The target is a protein adenylyltransferase from Methanobacteriaceae, possibly a single domain of it. The binder, an antibody Fv, sits on a site made up of a helical face, a neighboring strand and adjoining loops.

Target sequence: MQVLDLIKEHEQEIKDKYSVTKIGVFGSYARGEEKESSDVDVLVEFDEATYHNFIELIFFLEKLLDKKVDLVTTTGLSPYMKPTVEKEVLWCE

Starting design: VH: EVQLVQSGAEVKKPGSSVKVSCKASGGTLRNVLISWVRQAPGQGLEWMGVIGPVRGLINYAQKFQGRVTITADESTSTAYMELSSLRSEDTAVYYCARDIRYSTAFDYWGQGTLVTVSS VL: NFMLTQPHSVSESPGKTVTISCTRSSGSIGDEPVQWYQQRPGSAPTTVIYENDKRLSGVPDRFSGSIDSSSNSASLTISGLKTEDEADYYCQSFDVSADSEVFGGGTKLTVL

This is the structural model for those sequences.
Amino acid sequence: MQVLDLIKEHEQEIKDKYSVTKIGVFGSYARGEEKESSDVDVLVEFDEATYHNFIELIFFLEKLLDKKVDLVTTTGLSPYMKPTVEKEVLWCE
Amino acid sequence: EVQLVQSGAEVKKPGSSVKVSCKASGGTLRNVLISWVRQAPGQGLEWMGVIGPVRGLINYAQKFQGRVTITADESTSTAYMELSSLRSEDTAVYYCARDIRYSTAFDYWGQGTLVTVSS
Amino acid sequence: NFMLTQPHSVSESPGKTVTISCTRSSGSIGDEPVQWYQQRPGSAPTTVIYENDKRLSGVPDRFSGSIDSSSNSASLTISGLKTEDEADYYCQSFDVSADSEVFGGGTKLTVL
């Protein structure tokens, strides 16, 4: 999957610059059901979540992927979505 | 066209709480951040905090930490701001505002909600 | 932590040009983008300029924004001044150390 590979290539930069501990892809891109116009669903865990780091990471990822990014924190997952997302997420490791 | 429509004016007693709503009409809260900004009579704009309801971001200005709670209901496209332990100094117009993508700038503002705190 | 300082009031005649300043107290004005908001009496703010010099859709060309590193300030310039431009104007930027939005104190523009 091209989007996950791009994120993996920059994983250490993302972790260092934005205080990220884990980052992964879920949704249509993780299931292989994406369309060209699909937003990329990205799941992230921050060591220290700040307004600045959240915004800057979105900007970085959208520039890197040349696609719209829906950035979601692990603590922000709704109870409805959490079991589904946790089963399908493809973590960068 | 997206509009932010806020709940109506409120009169509150000191020590009580107020909860103001902000509904995104003609759009969703997906991929947006909603900030709350207040303005006391004759005074300037003061940022209170932000929520990214689908994105899992909540952050408060230090001045309001412990008294403000910002929440959202994605199913109704509505954000909420609750301020507790109200004082007369909390008399203000409360606005919600939507971010511009890729920035901390705002592009749409709600019409404002007057909250009057009086005994 | 920084403040944004604006003149309390400015005035100018219709058809003329006015400039409203916004000076950053510490750090560089260029560190974070500057926005400008217009607030007419009794109304909510509306966005005029974002990212230093970009007009929001529907804002007339006579509104422009700039930054100046030598004075550590941002400016909103309104040319061809009209009576409907009479309003309060606020600058805004982001304070990374406070993780918070910062507004200037506001400038009352009177069109005489």

Residues are numbered sequentially along each chain, not by an antibody scheme. All structures and binding effects here are model predictions, with no experiment behind them.

## Variant 1: light 101

Aspartate in place of light Glu101 ranks about the same as the starting design and is not kept. The CDR-L3 glutamate lies against target Tyr51 and hydrogen-bonds to it. The shorter aspartate hardly reaches the tyrosine, which suggests that the glutamate's contacts bring little net benefit.

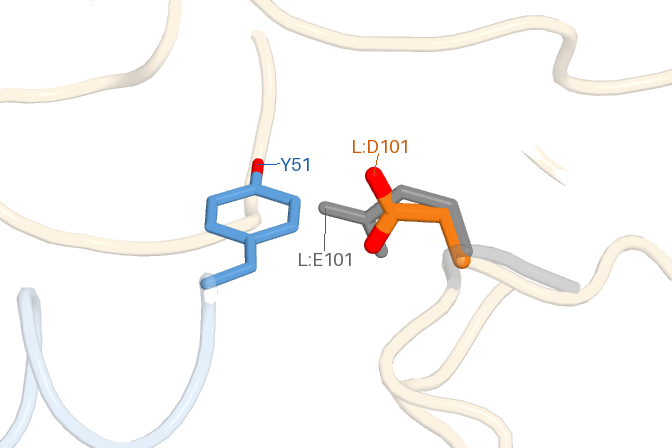
Aspartate (orange) in place of light Glu101 (gray), with target Tyr51 (blue). The close-ups each come from a single predicted structure, whose polar contacts are dashed; the description keeps to bonds found in a majority of the models.

## Variant 2: heavy 31

Histidine in place of heavy Asn31 leaves computed binding essentially unchanged, so asparagine stays. Its hydrogen bonds to target Asp39 and Asp70 are lost, and heavy Thr104 comes away from target Tyr51. Heavy Arg101 nears the like-charged target Lys68, while heavy Arg55 gains a possibly compensating salt bridge to target Asp70.

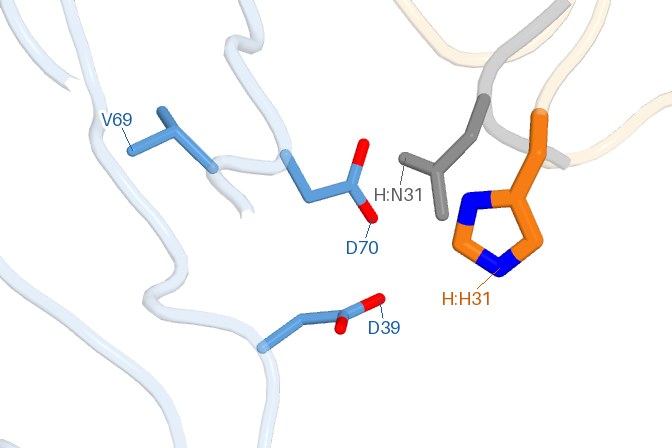
Histidine in place of heavy Asn31, with target Asp39, Val69 and Asp70.

## Variant 3: heavy 59

Alanine in place of heavy Asn59 is strongly favored by the calculation and gives the best design so far. Both side chains only graze target Tyr51 from CDR-H2, and heavy Tyr102 loses its packing against target Glu62. These contacts do not explain the gain.

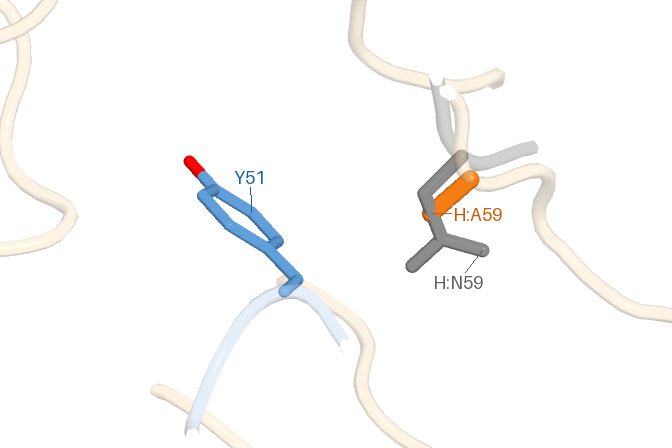
Alanine in place of heavy Asn59, with target Tyr51.

## Variant 4: light 101

Tryptophan in place of light Glu101 ranks about level with the best design so far and is set aside. Like glutamate, it rests against target Tyr51 and hydrogen-bonds to it. There appears to be room for a large, neutral ring, but no reward for it.

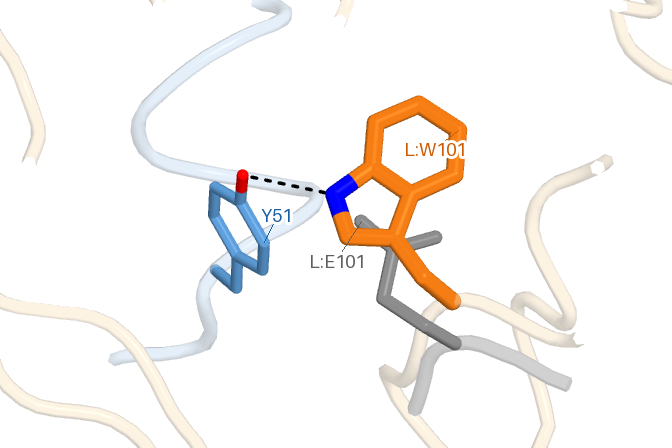
Tryptophan in place of light Glu101, with target Tyr51.

## Variant 5: heavy 50

With alanine in place of heavy Val50, computed binding goes down sharply, and valine is retained. The CDR-H2 valine sits against target Tyr51. Removing two methyl groups may leave a gap there, though the variant yields no reliable bound structure to inspect.

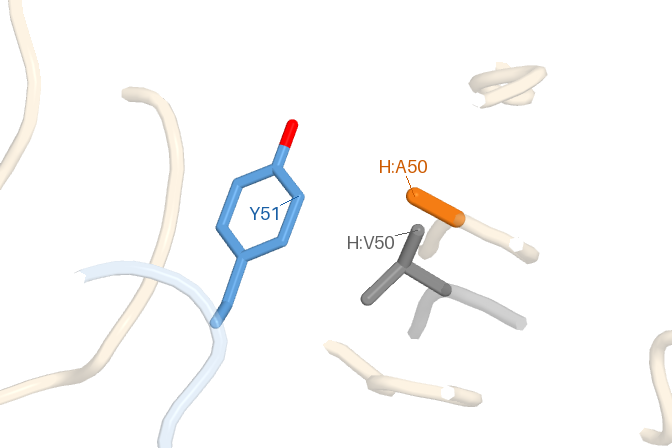
Alanine in place of heavy Val50, with target Tyr51.

## Variant 6: heavy 50

Phenylalanine in place of heavy Val50 ranks far worse and is dropped. The model again cannot place the binder with confidence. The ring may crowd target Tyr51 where valine fits, and together with the alanine result this suggests a tight size requirement.

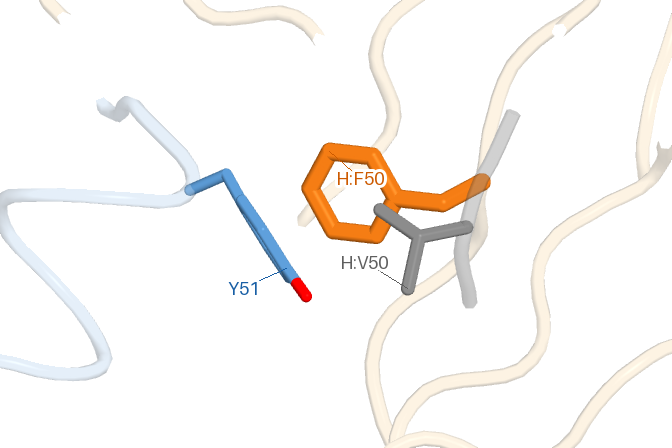
Phenylalanine in place of heavy Val50, with target Tyr51.

## Variant 7: heavy 57

Phenylalanine in place of heavy Leu57 is computed to be roughly neutral, so leucine remains. Leucine contacts target Tyr51 and Phe54, and the ring adds target Ala49 and Thr50. Elsewhere, heavy Arg30 forms a salt bridge with target Asp41 and heavy Asn31 hydrogen-bonds to target Asp39, while light Glu32 approaches the similarly negative target Glu56. More contact brings no clear advantage.

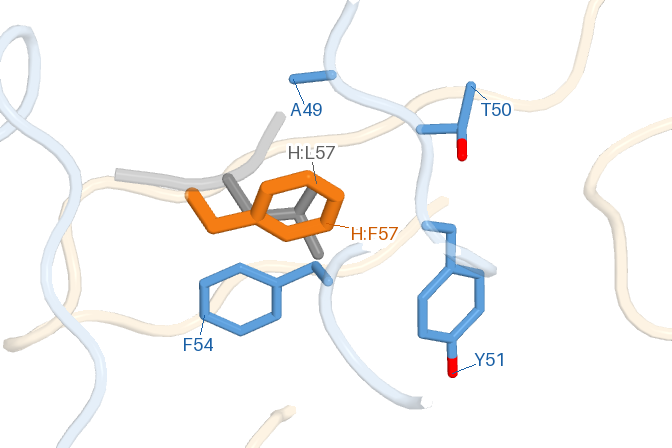
Phenylalanine in place of heavy Leu57, with target Ala49, Thr50, Tyr51 and Phe54.

## Variant 8: heavy 55

With glutamine in place of heavy Arg55, the modelled interaction gets much stronger, and the substitution is carried forward alongside heavy Ala59. Both residues lean on target Phe54 and make the same backbone hydrogen bonds to target Thr73. Heavy Arg101 also moves near the positive target Lys68, hardly an obvious benefit. The contacts leave the gain unexplained, although a neutral amide may be easier than a charge to shield from water beside Phe54.

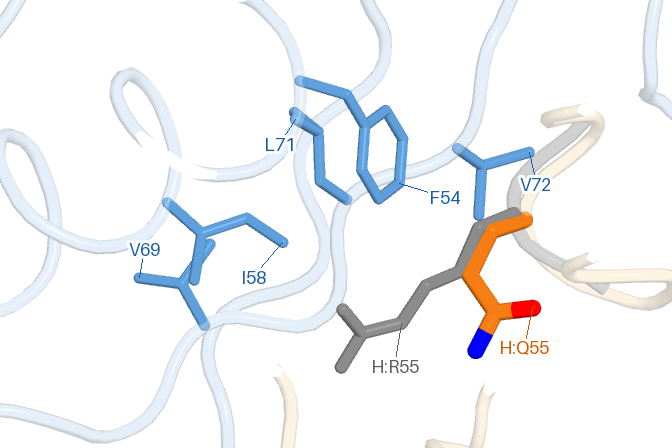
Glutamine in place of heavy Arg55, with target Phe54, Ile58, Val69, Leu71 and Val72.

## Variant 9: heavy 55

Tyrosine in place of heavy Gln55 is strongly disfavored by the calculation and is discarded. The ring keeps contact with target Phe54 and reaches target Leu71, while heavy Leu33 and Thr104 settle against target Ile55. However, this position's backbone hydrogen bonds to target Thr73 disappear, which may outweigh the added packing.

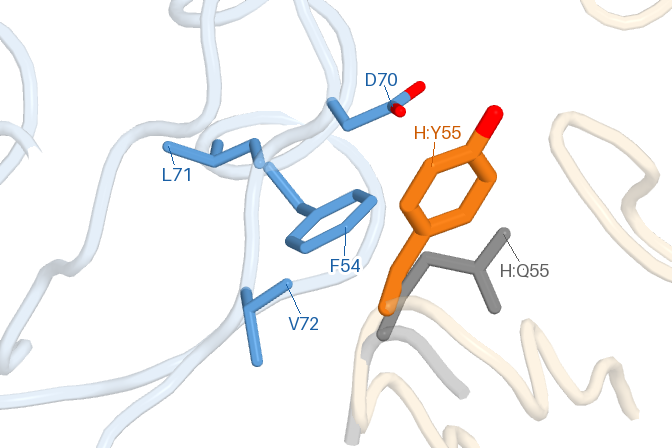
Tyrosine in place of heavy Gln55, with target Phe54, Asp70, Leu71 and Val72.

## Variant 10: light 94

Isoleucine in place of light Phe94 ranks far worse, so phenylalanine stays in CDR-L3. Either residue touches target Tyr51 and His52, and heavy Leu33 even gains contact with target Ile55. No lost contact accounts for the drop, but a flat ring plausibly fits these aromatic neighbors better than a branched chain does.

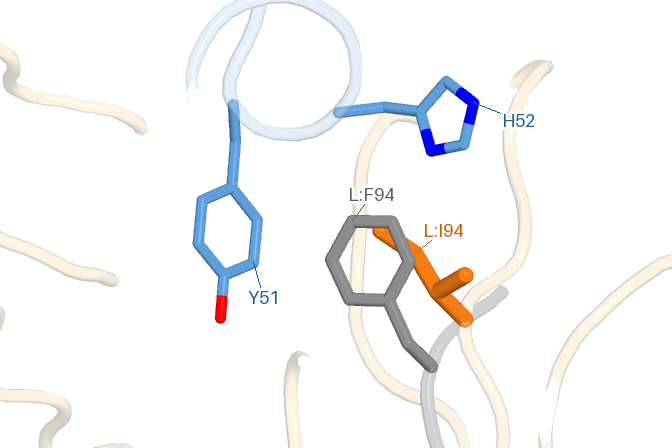
Isoleucine in place of light Phe94, with target Tyr51 and His52.

## Variant 11: heavy 56

Threonine in place of heavy Gly56 is computed to be highly unfavorable and is not adopted. It preserves glycine's backbone hydrogen bond to target Thr73, adds further hydrogen bonding to that residue and meets target Gly76. The cost presumably lies elsewhere, perhaps in a loop conformation that is easy for glycine but strained for a beta-branched residue.

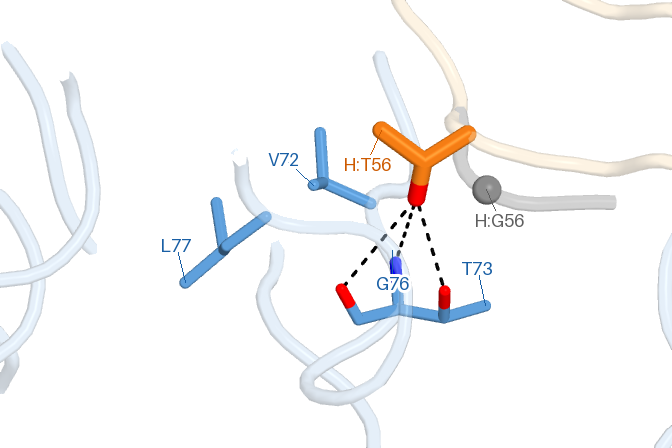
Threonine in place of heavy Gly56, with target Val72, Thr73, Gly76 and Leu77.

## Variant 12: heavy 31

Histidine in place of heavy Asn31, now alongside heavy Ala59 and Gln55, ranks about the same and is left out. In this background asparagine only brushes target Asp39 and Asp70, whereas histidine hydrogen-bonds to Asp70. Hydrogen bonds from this CDR-H1 position seem to come and go with little consequence.

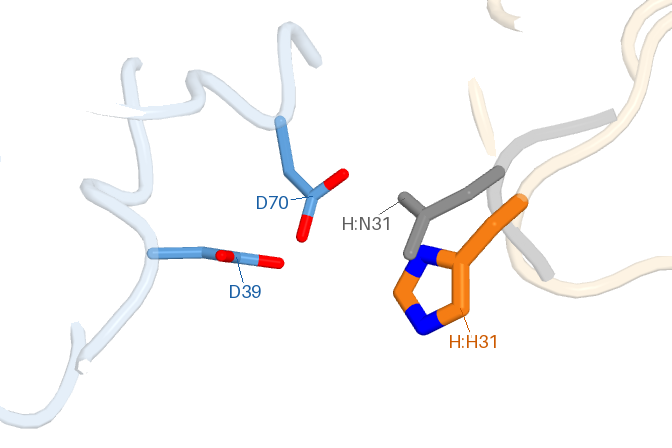
Histidine in place of heavy Asn31, with target Asp39 and Asp70.

## Variant 13: heavy 55

With leucine in place of heavy Gln55, the modelled interaction gets much weaker, and glutamine is kept. Contact with target Phe54 and the backbone bonds to target Thr73 survive, and heavy Thr104 gains contact with target Ile55, so the contacts offer no explanation. Taken with arginine and tyrosine, the result suggests a preference for a slender, polar, uncharged side chain.

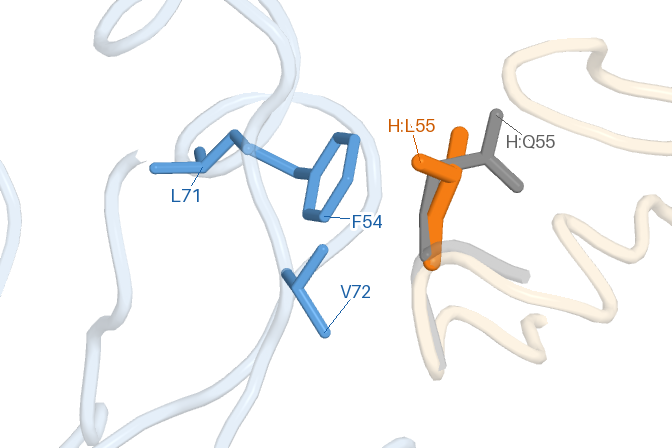
Leucine in place of heavy Gln55, with target Phe54, Leu71 and Val72.

## Variant 14: light 101

With isoleucine in place of light Glu101, computed binding goes up, making this the best design so far. Isoleucine stays against target Tyr51 but cannot form glutamate's hydrogen bond. Since neither aspartate nor the uncharged tryptophan helps in earlier backgrounds, the benefit may come from a compact, nonpolar surface beside the ring.

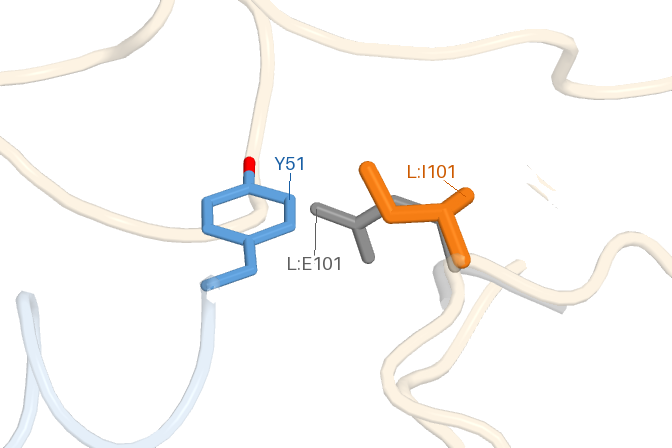
Isoleucine in place of light Glu101, with target Tyr51.

## Variant 15: heavy 104

Serine in place of heavy Thr104 is disfavored by the calculation, and threonine remains. The CDR-H3 threonine rests on target Tyr51, whereas serine makes only glancing contact with target Tyr51 and Ile55. The missing methyl group probably supplies useful packing.

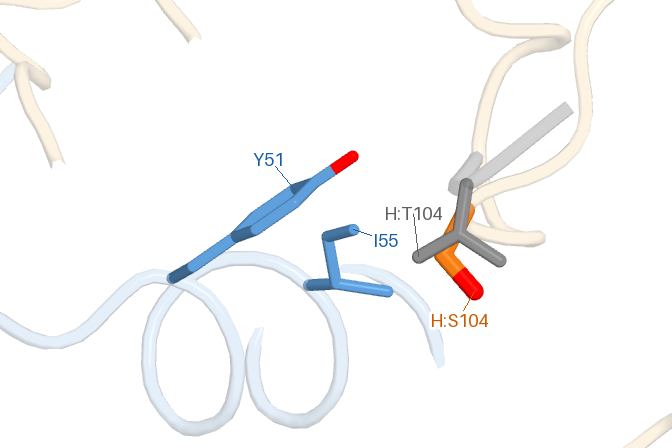
Serine in place of heavy Thr104, with target Tyr51 and Ile55.

## Variant 16: heavy 57

Phenylalanine in place of heavy Leu57, now with heavy Gln55 and light Ile101 present, makes no clear difference to computed binding and is not kept. The ring again extends leucine's contacts with target Tyr51 and Phe54 to target Ala49 and Thr50. Leucine apparently already covers the surface that matters.

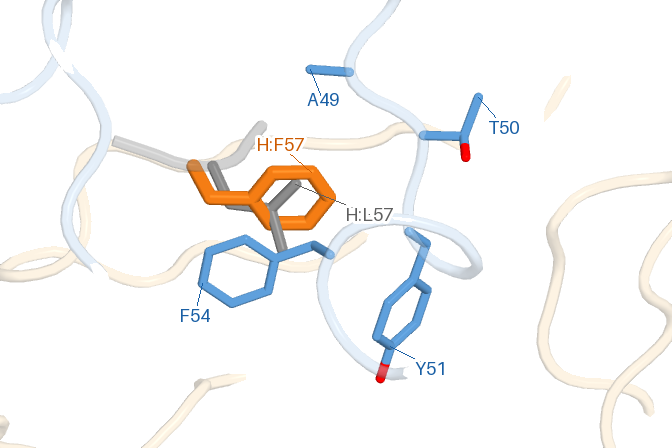
Phenylalanine in place of heavy Leu57, with target Ala49, Thr50, Tyr51 and Phe54.

## Variant 17: light 52

Aspartate in place of light Asn52 ranks on a par with the best design so far, which stands. Neither residue makes lasting contact with the target from CDR-L2, so the added charge probably has little to act on.

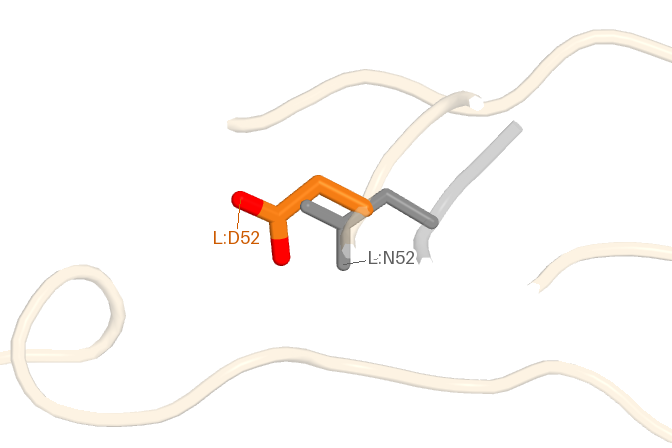
Aspartate in place of light Asn52, with no target residue near enough to draw.

## The resulting design

The overall best is variant 14, with alanine in place of heavy Asn59, glutamine in place of heavy Arg55 and isoleucine in place of light Glu101. It ranks far better than the starting design, and its interface is predicted with confidence.

Final design: VH: EVQLVQSGAEVKKPGSSVKVSCKASGGTLRNVLISWVRQAPGQGLEWMGVIGPVQGLIAYAQKFQGRVTITADESTSTAYMELSSLRSEDTAVYYCARDIRYSTAFDYWGQGTLVTVSS VL: NFMLTQPHSVSESPGKTVTISCTRSSGSIGDEPVQWYQQRPGSAPTTVIYENDKRLSGVPDRFSGSIDSSSNSASLTISGLKTEDEADYYCQSFDVSADSIVFGGGTKLTVL

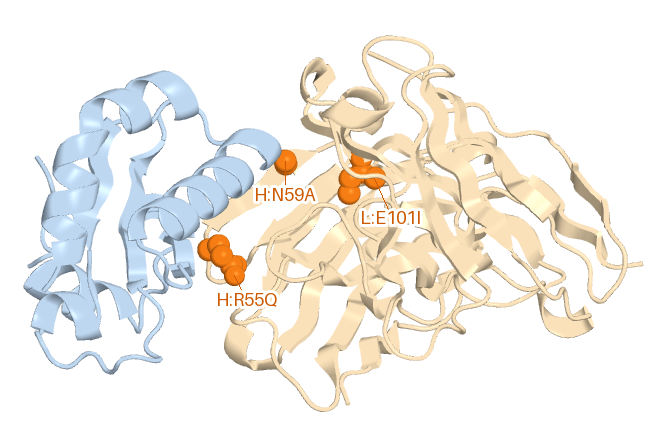
The final complex, with the target in pale blue, the binder in pale orange and the side chains that differ from the start as orange spheres.

## What the target wants from a binder

The predictions favor a snug, largely nonpolar enclosure around target Tyr51. Among the residues compared, that means valine at heavy 50, threonine at heavy 104, leucine or phenylalanine at heavy 57, phenylalanine at light 94 and isoleucine at light 101. Nearby, alanine is much preferred to asparagine at heavy 59. Beside target Phe54 and Thr73, the predictions favor neutral, polar glutamine at heavy 55 and glycine at heavy 56, both hydrogen-bonding through their backbones.

Other modelled contacts come from positions that no variant probes. Heavy Trp47 and light Val96 and Asp99 gather around target Tyr51 and His52. Heavy Tyr102 lies against target Phe54 and Ile58, and heavy Arg101 forms a salt bridge with target Glu62.

The substitutions tried at heavy 31 and light 52 matter little, and extra contacts alone are a poor guide to computed binding. The calculations argue against shrinking or enlarging heavy Val50, trimming heavy Thr104, removing the ring of light Phe94, putting threonine at heavy 56, or using arginine, tyrosine or leucine at heavy 55.